Tubulin-specific chaperone A is a small helical protein that assists in the folding of β-tubulin. The target here comes from a budding yeast (Saccharomycetales), and the binder is a nanobody.

Target sequence: MPPSTLEIKVNAIKRLTKERGIYAQEVKDQQAQVQALKDQDADVYEIKKQEEVLEEGQRMIPELEDKIATHRQALKEYLETYSGDEDVTEAKELVA

Starting nanobody: QVQLQESGGGTVQPGGSLKLSCSAAPEFDLRMFSLGWFRQAPGQEREFVAGISAVGGDTYYADSVKGRFTISRDNAMNAVYLQMNSVKAEDTAVYYCAARTLFKRRWVPSEFLYWGQGTQVTVSS

Computed backbone of the complex, before any changes:
Amino acid sequence: MPPSTLEIKVNAIKRLTKERGIYAQEVKDQQAQVQALKDQDADVYEIKKQEEVLEEGQRMIPELEDKIATHRQALKEYLETYSGDEDVTEAKELVA
Amino acid sequence: QVQLQESGGGTVQPGGSLKLSCSAAPEFDLRMFSLGWFRQAPGQEREFVAGISAVGGDTYYADSVKGRFTISRDNAMNAVYLQMNSVKAEDTAVYYCAARTLFKRRWVPSEFLYWGQGTQVTVSS
Repeated sequence: MPPSTLEIKVNAIKRLTKERGIYAQEVKDQQAQVQALKDQDADVYEIKKQEEVLEEGQRMIPELEDKIATHRQALKEYLETYSGDEDVTEAKELVA
Repeated sequence: QVQLQESGGGTVQPGGSLKLSCSAAPEFDLRMFSLGWFRQAPGQEREFVAGISAVGGDTYYADSVKGRFTISRDNAMNAVYLQMNSVKAEDTAVYYCAARTLFKRRWVPSEFLYWGQGTQVTVSS
């Protein structure tokens, strides 16, 4: 059974929020790994490679935040004209 | 909710070709993930087939498929593909599309966050 429009919008925000948390934690872990490699004077090529991974992950955070904001606004607008019979409690909490 | 959907499975003769597709709805943006194809034959563990990284688009292959299979992604279509050439009987399996964050580095099932439902590939005369 396909999800409703409300379900799609709610689930997208929940998924993106979870992903932001995962990336945020992984950025912290990668920062510590890069520092550990520097502290042990690891191969310069390996350090540079890990720094590039860190920088890419750091760029993902603002993109996730922008997507969350866009989806929250779309859900807020959708709720303004919603006339269905689905429970909108969680949706309202997400846009509060 | 399943975010990844495989298609393109079926029966193919040995030596033949088949192209698998994996797509996601636009709200599930595949550009943010490294993507992989895994396969599982009956009674066996899920094994890595091919992967493509989020950063740089580097590709990786299991030794058993190198030179025969090609992974690619199409960001405009929000999809990843597996071109299977010169297929062999041992390629018979259910093929799964999976996604992981870019920080995970191993191509093993435990590092993947999202999985499709799988598509059957059968290599037979």

Residues are numbered sequentially along each chain, without an antibody numbering scheme. All structures and binding effects described here come from prediction, and none has been measured.

The site lies on the target's helices. Tyr23, Val27, Val53, Gly57, Met60 and Leu64 offer a largely nonpolar surface, bordered by charged residues such as Arg15, Glu19, Glu26, Glu56 and Lys67. The starting nanobody meets it mainly through its CDR1 and CDR3 loops, and it serves as the first lead.

## Trial 1: T101L

For T101L, in CDR3, the predicted effect is negative. The binder's Thr101 rests against target Tyr23 and Glu26 and hydrogen-bonds to Glu26. Leucine is larger and has no hydroxyl, so it may both crowd the spot and deprive the carboxylate of a partner. The variant cannot be placed reliably on the target, leaving its contacts unknown.

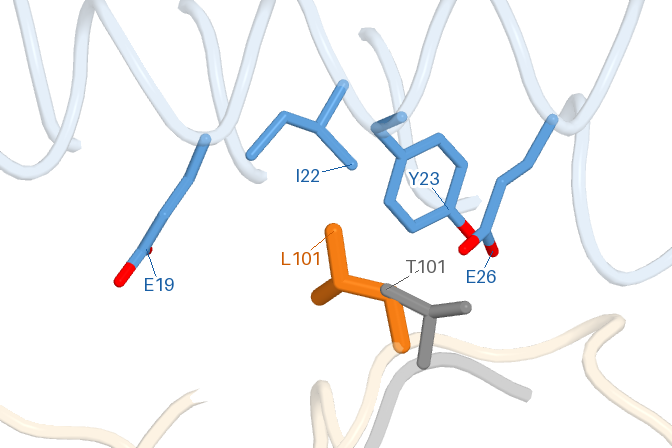
T101L near target Tyr23 and Glu26, with the old side chain in gray, the new one in orange and target residues in blue. Each close-up shows one of several predicted models, with close polar atoms joined by dashes; some don't hold up in repeat predictions, and the text doesn't count them.

## Trial 2: F103A

F103A is predicted to be severely damaging. The ring of binder Phe103 spans target Tyr23, Glu26, Val27, Gln30, Val53 and Gly57. Because glycine has no side chain, it leaves room on a helix surface for a partner to fill. Alanine's methyl group is probably too small to do so, and no dependable complex emerges.

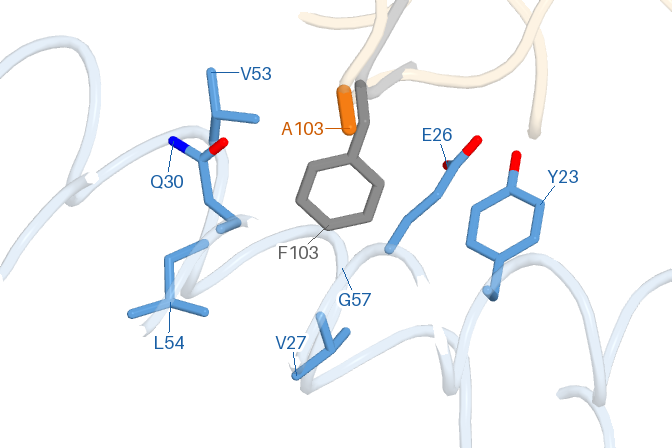
F103A among target Tyr23, Val27, Val53 and Gly57.

## Trial 3: F28V/Y114N

The predicted effect of F28V/Y114N is strongly negative. In the current lead, Phe28 of CDR1 and Tyr114 of CDR3 both lie against target Arg15, and Tyr114 also hydrogen-bonds to Glu19. Aromatic rings make good partners for arginine's flat, charged end, and this variant removes both. Its placement is uncertain, and the two losses cannot be separated.

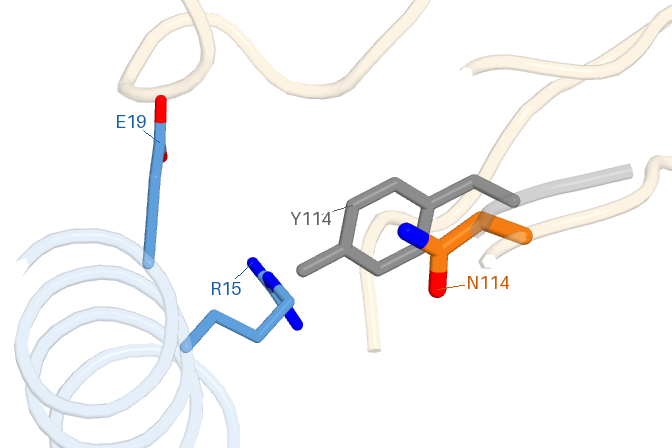
Y114N beside target Arg15 and Glu19.

## Trial 4: D29G

D29G, in CDR1, is predicted to be highly damaging. Binder Asp29 forms a salt bridge with target Lys67, which also has the binder's positive Arg31 nearby. Glycine removes the balancing negative charge and may loosen the loop. Either could explain why the model no longer settles on a binding arrangement.

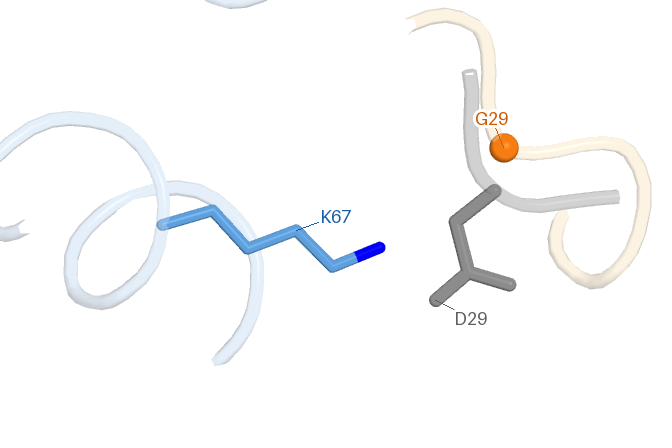
D29G next to target Lys67.

## Trial 5: L30I/R105Q

L30I/R105Q is predicted to be advantageous and becomes the current lead. Neither leucine nor isoleucine at CDR1 position 30 keeps in contact with the target. In CDR3, Arg105 hydrogen-bonds to target Gln30 and Gln50, whereas Gln105 has no lasting partner in this model. The contacts do not explain the gain, and neither mutation can take individual credit.

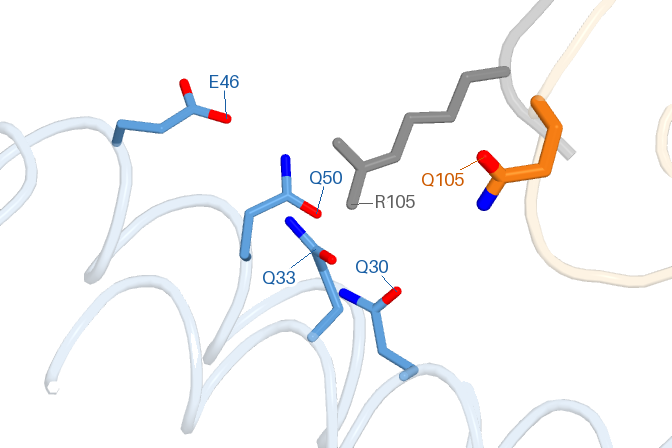
R105Q near target Gln30 and Gln50.

## Trial 6: T101I/F103W

With T101I/F103W, the predicted effect is sharply negative. Isoleucine, like leucine earlier, cannot reproduce the hydrogen bond from Thr101 to target Glu26. Tryptophan may also be too bulky for the space Phe103 occupies by target Val27, Val53 and Gly57. Without a trustworthy model of the complex, both explanations remain tentative.

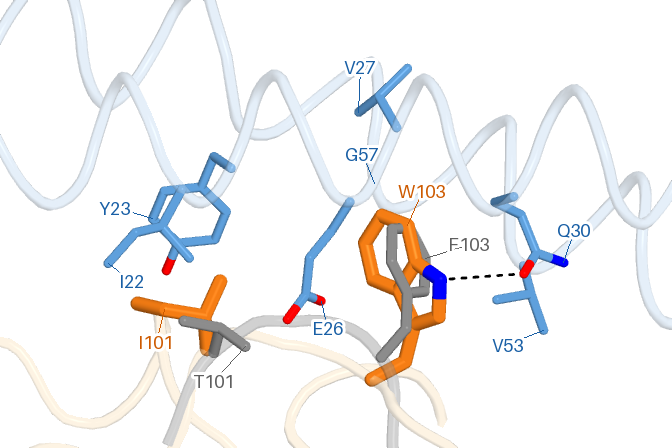
T101I/F103W near target Tyr23, Glu26, Val27 and Val53.

## Trial 7: F28L/L113P

F28L/L113P is predicted to do substantial damage, and the binding geometry becomes uncertain. Leucine keeps position 28 hydrophobic but takes away the ring beside target Arg15. Binder Leu113 only grazes target Ile22, so little direct contact is at stake there. Proline, however, restricts the backbone and could disturb the neighboring Tyr114.

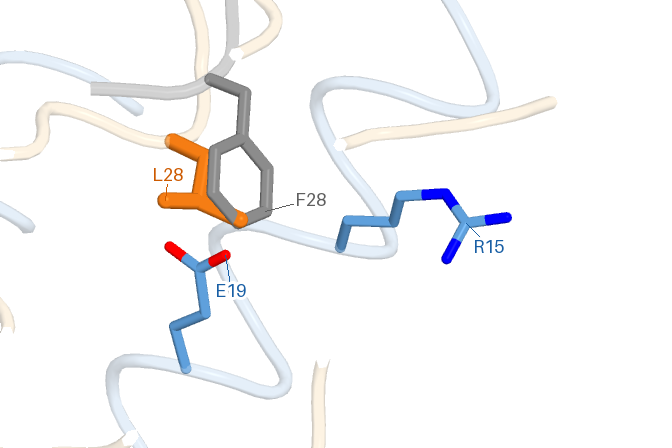
F28L beside target Arg15 and Glu19.

## Trial 8: F103I

The predicted effect of F103I is positive, and the mutation is carried forward. Ile103 retains the contacts with target Glu26, Val27, Gln30, Val53 and Gly57, and reaches Tyr23, which Phe103 does not in the preceding lead. Binder Lys104 gains contact with Glu26, while binder Glu27 leaves target Ala12. A branched aliphatic side chain apparently fills this space well, so a ring is not required.

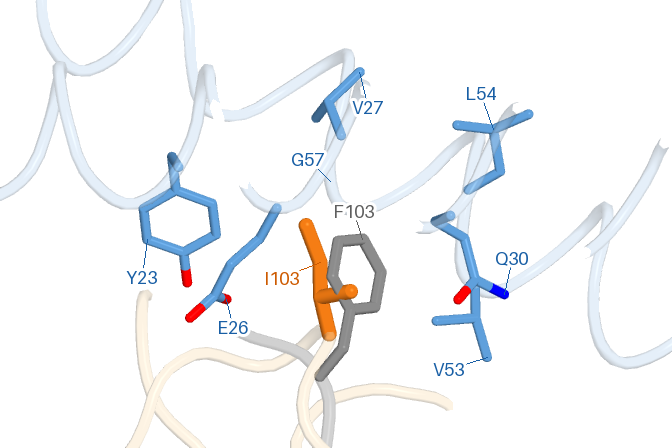
F103I among target Tyr23, Glu26, Val27, Val53 and Gly57.

## Trial 9: F28V/I103F

F28V/I103F has a large negative predicted effect. Phe103 touches the same target residues as Ile103, but Val28 loses the contact with Arg15. Binder Glu27 trades its backbone hydrogen bond to Arg15 for a salt bridge, Met32 loses target Lys67, and Lys104 loses target Glu26. Undoing the previous mutation may cost something, but the size of the drop and the altered CDR1 contacts suggest that Val28 contributes.

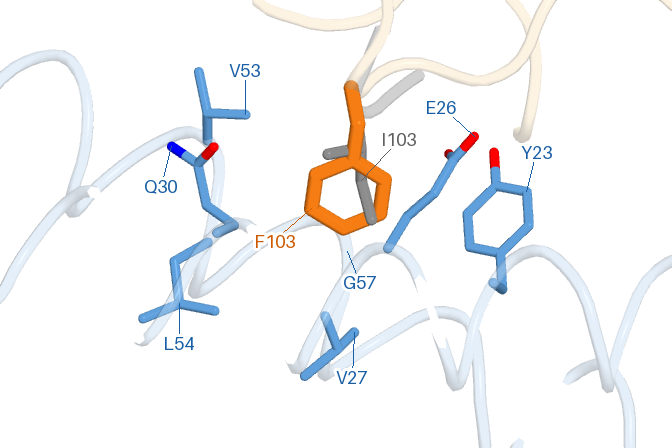
I103F among target Tyr23, Val27, Val53 and Gly57.

## Trial 10: D29Q/V55Y

D29Q/V55Y is predicted to be very damaging. Neutral Gln29 still touches target Lys67 but cannot form the salt bridge. In CDR2, Val55 contacts target Glu56, whereas the longer Tyr55 lies against Met60 and hydrogen-bonds to Glu63. Meanwhile, binder Phe28 and Tyr114 both lose target Arg15, as does the backbone hydrogen bond from Glu27. The new contacts seem to come at the expense of the established fit.

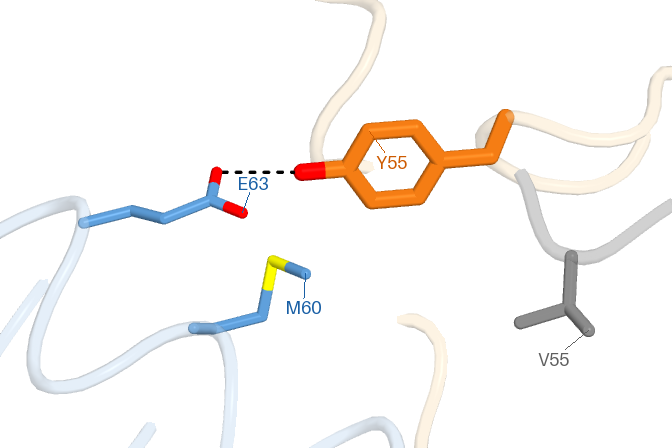
V55Y near target Met60 and Glu63, with the old binder overlaid on the new pose.

## Trial 11: L102Y/Y114Q

For L102Y/Y114Q, the predicted effect is heavily negative. Binder Leu102 nestles against target Tyr23, Glu56 and Met60. Tyr102 keeps the backbone hydrogen bond to Tyr23, but its side chain meets Val53 and Glu56, leaving Tyr23 and Met60. Gln114 only brushes target Arg15 and loses the hydrogen bond to Glu19. Two parts of the interface change together, and either could account for the decline.

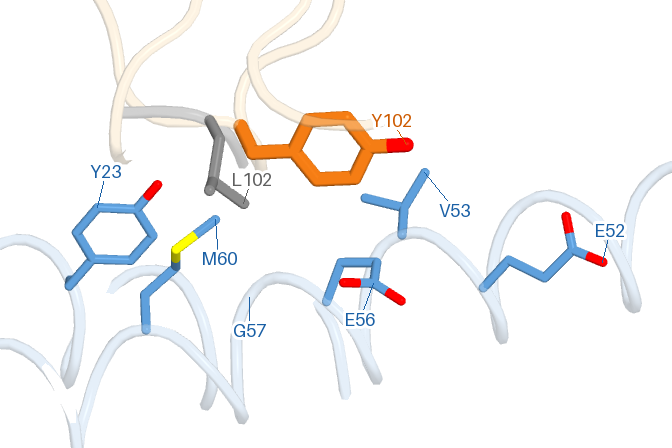
L102Y near target Tyr23, Val53, Glu56 and Met60.

## Trial 12: L102W/I103L

L102W/I103L is predicted to be damaging. Trp102 preserves leucine's contacts, including the backbone hydrogen bond to target Tyr23, but its extra bulk finds no new partner. Leu103 loses the contacts Ile103 makes with target Tyr23 and Gln30. Leucine and isoleucine are isomers, so branching may matter here, although the tryptophan could also be responsible.

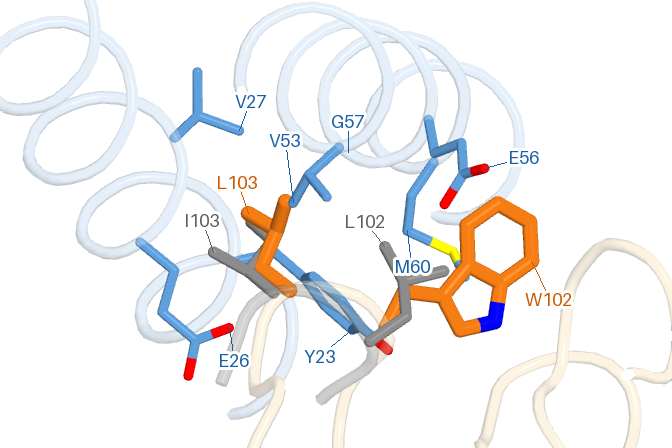
L102W/I103L near target Tyr23, Val27, Val53 and Met60.

## Trial 13: V108I

V108I is predicted to be tolerated, with essentially no change, and the current lead keeps valine. Neither side chain at this CDR3 position makes sustained contact with the target, which fits a neutral result for one added carbon.

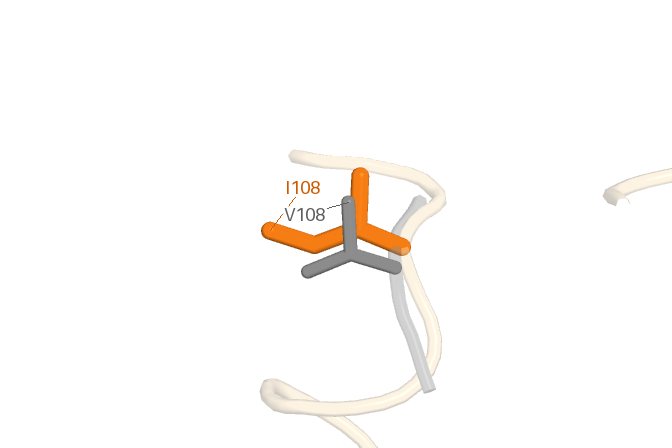
V108I, with no target residue close enough to be drawn.

## Trial 14: F28L/F33I

The predicted effect of F28L/F33I is markedly negative. In the current lead, CDR1 sets Phe28 against target Arg15 and Phe33 against Glu19, a helical turn apart. The smaller aliphatic replacements may cover these long side chains poorly or reshape the loop. The variant has no reliable position on the target, and the role of each mutation is unresolved.

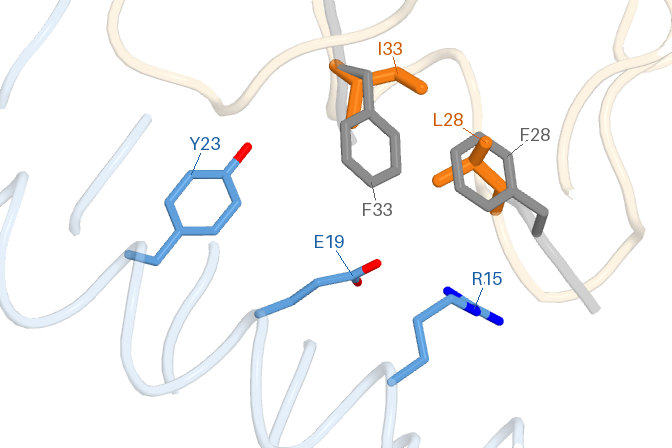
F28L/F33I near target Arg15, Glu19 and Tyr23, with the variant overlaid on the earlier design's pose.

## Trial 15: R100V/I103F

R100V/I103F is predicted to be advantageous and becomes the current lead. Phe103 covers the same target residues as Ile103. Binder Leu102 adds contacts with Val53 and Gly57, Glu27 regains Ala12, and Lys104 stops resting against Glu26. Neither Arg100 nor Val100 engages the target consistently. This design differs from the trial 5 lead only at position 100, which suggests that valine helps indirectly, perhaps by shaping CDR3.

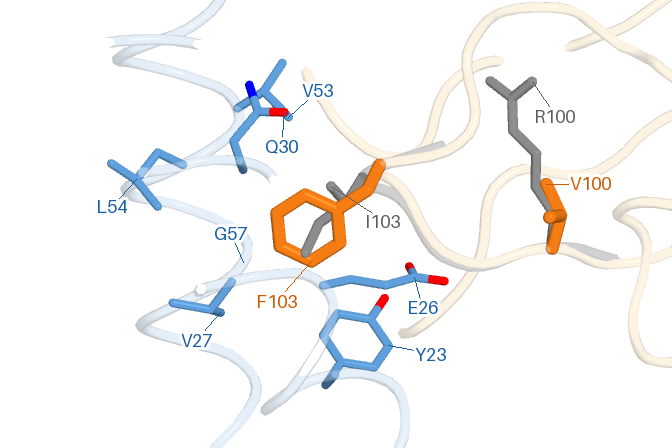
R100V/I103F, shown with target Tyr23, Val27, Val53 and Gly57.

## Trial 16: M32R

M32R is predicted to be severely damaging. Binder Met32 lies against target Met60, Leu64 and Lys67 while its backbone hydrogen-bonds to Tyr23. Arginine would bring a positive charge into a largely greasy spot beside a lysine. Poor solvation and repulsion are plausible causes, though the complex is too uncertain to confirm them.

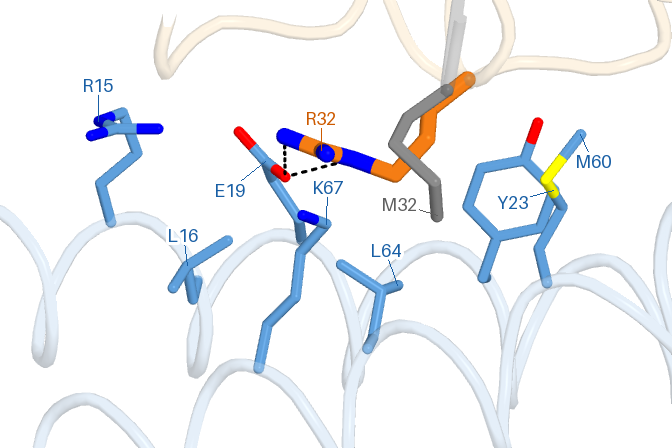
M32R near target Tyr23, Met60, Leu64 and Lys67.

## The resulting design

The best design overall comes from trial 15 and carries L30I/R100V/R105Q, with position 103 back to phenylalanine. It is predicted to be far better than the starting nanobody, and its interface is modelled with confidence. In the final model, binder Gln105 hydrogen-bonds to target Gln50, and Lys104 forms a salt bridge with Glu26.

Final nanobody: QVQLQESGGGTVQPGGSLKLSCSAAPEFDIRMFSLGWFRQAPGQEREFVAGISAVGGDTYYADSVKGRFTISRDNAMNAVYLQMNSVKAEDTAVYYCAAVTLFKQRWVPSEFLYWGQGTQVTVSS

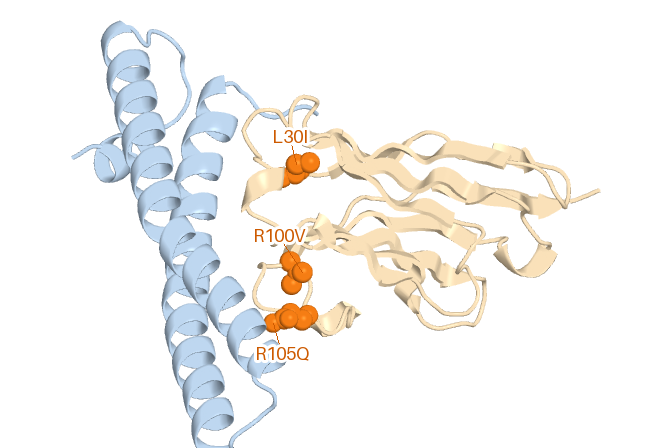
The final complex, with the target in pale blue, the binder in pale orange and side chains that differ from the start as orange spheres.

## What this target wants

The predictions favor a well-fitted hydrophobic center. Binder position 103 suits phenylalanine or isoleucine over target Val27, Val53 and Gly57. Leu102 suits the surface by Tyr23 and Met60, and Met32 suits that by Met60 and Leu64.

Around this center, the predictions favor a small hydrogen-bonding side chain at 101 for target Glu26 and a negative charge at 29 for Lys67. They also favor keeping the aromatic Phe28, Phe33 and Tyr114 along target Arg15 and Glu19, although each is changed only in combination.

The changes to avoid, on these predictions, are alanine at 103, a positive charge at 32, and loss of the hydroxyl at 101 or the acid at 29. Larger rings at 55, 102 and 103 are doubtful, appearing only in paired mutations that fare worse. The lasting predicted gains come from changes at positions 30, 100 and 105, outside the central contacts, so refining the loops around those contacts looks most promising.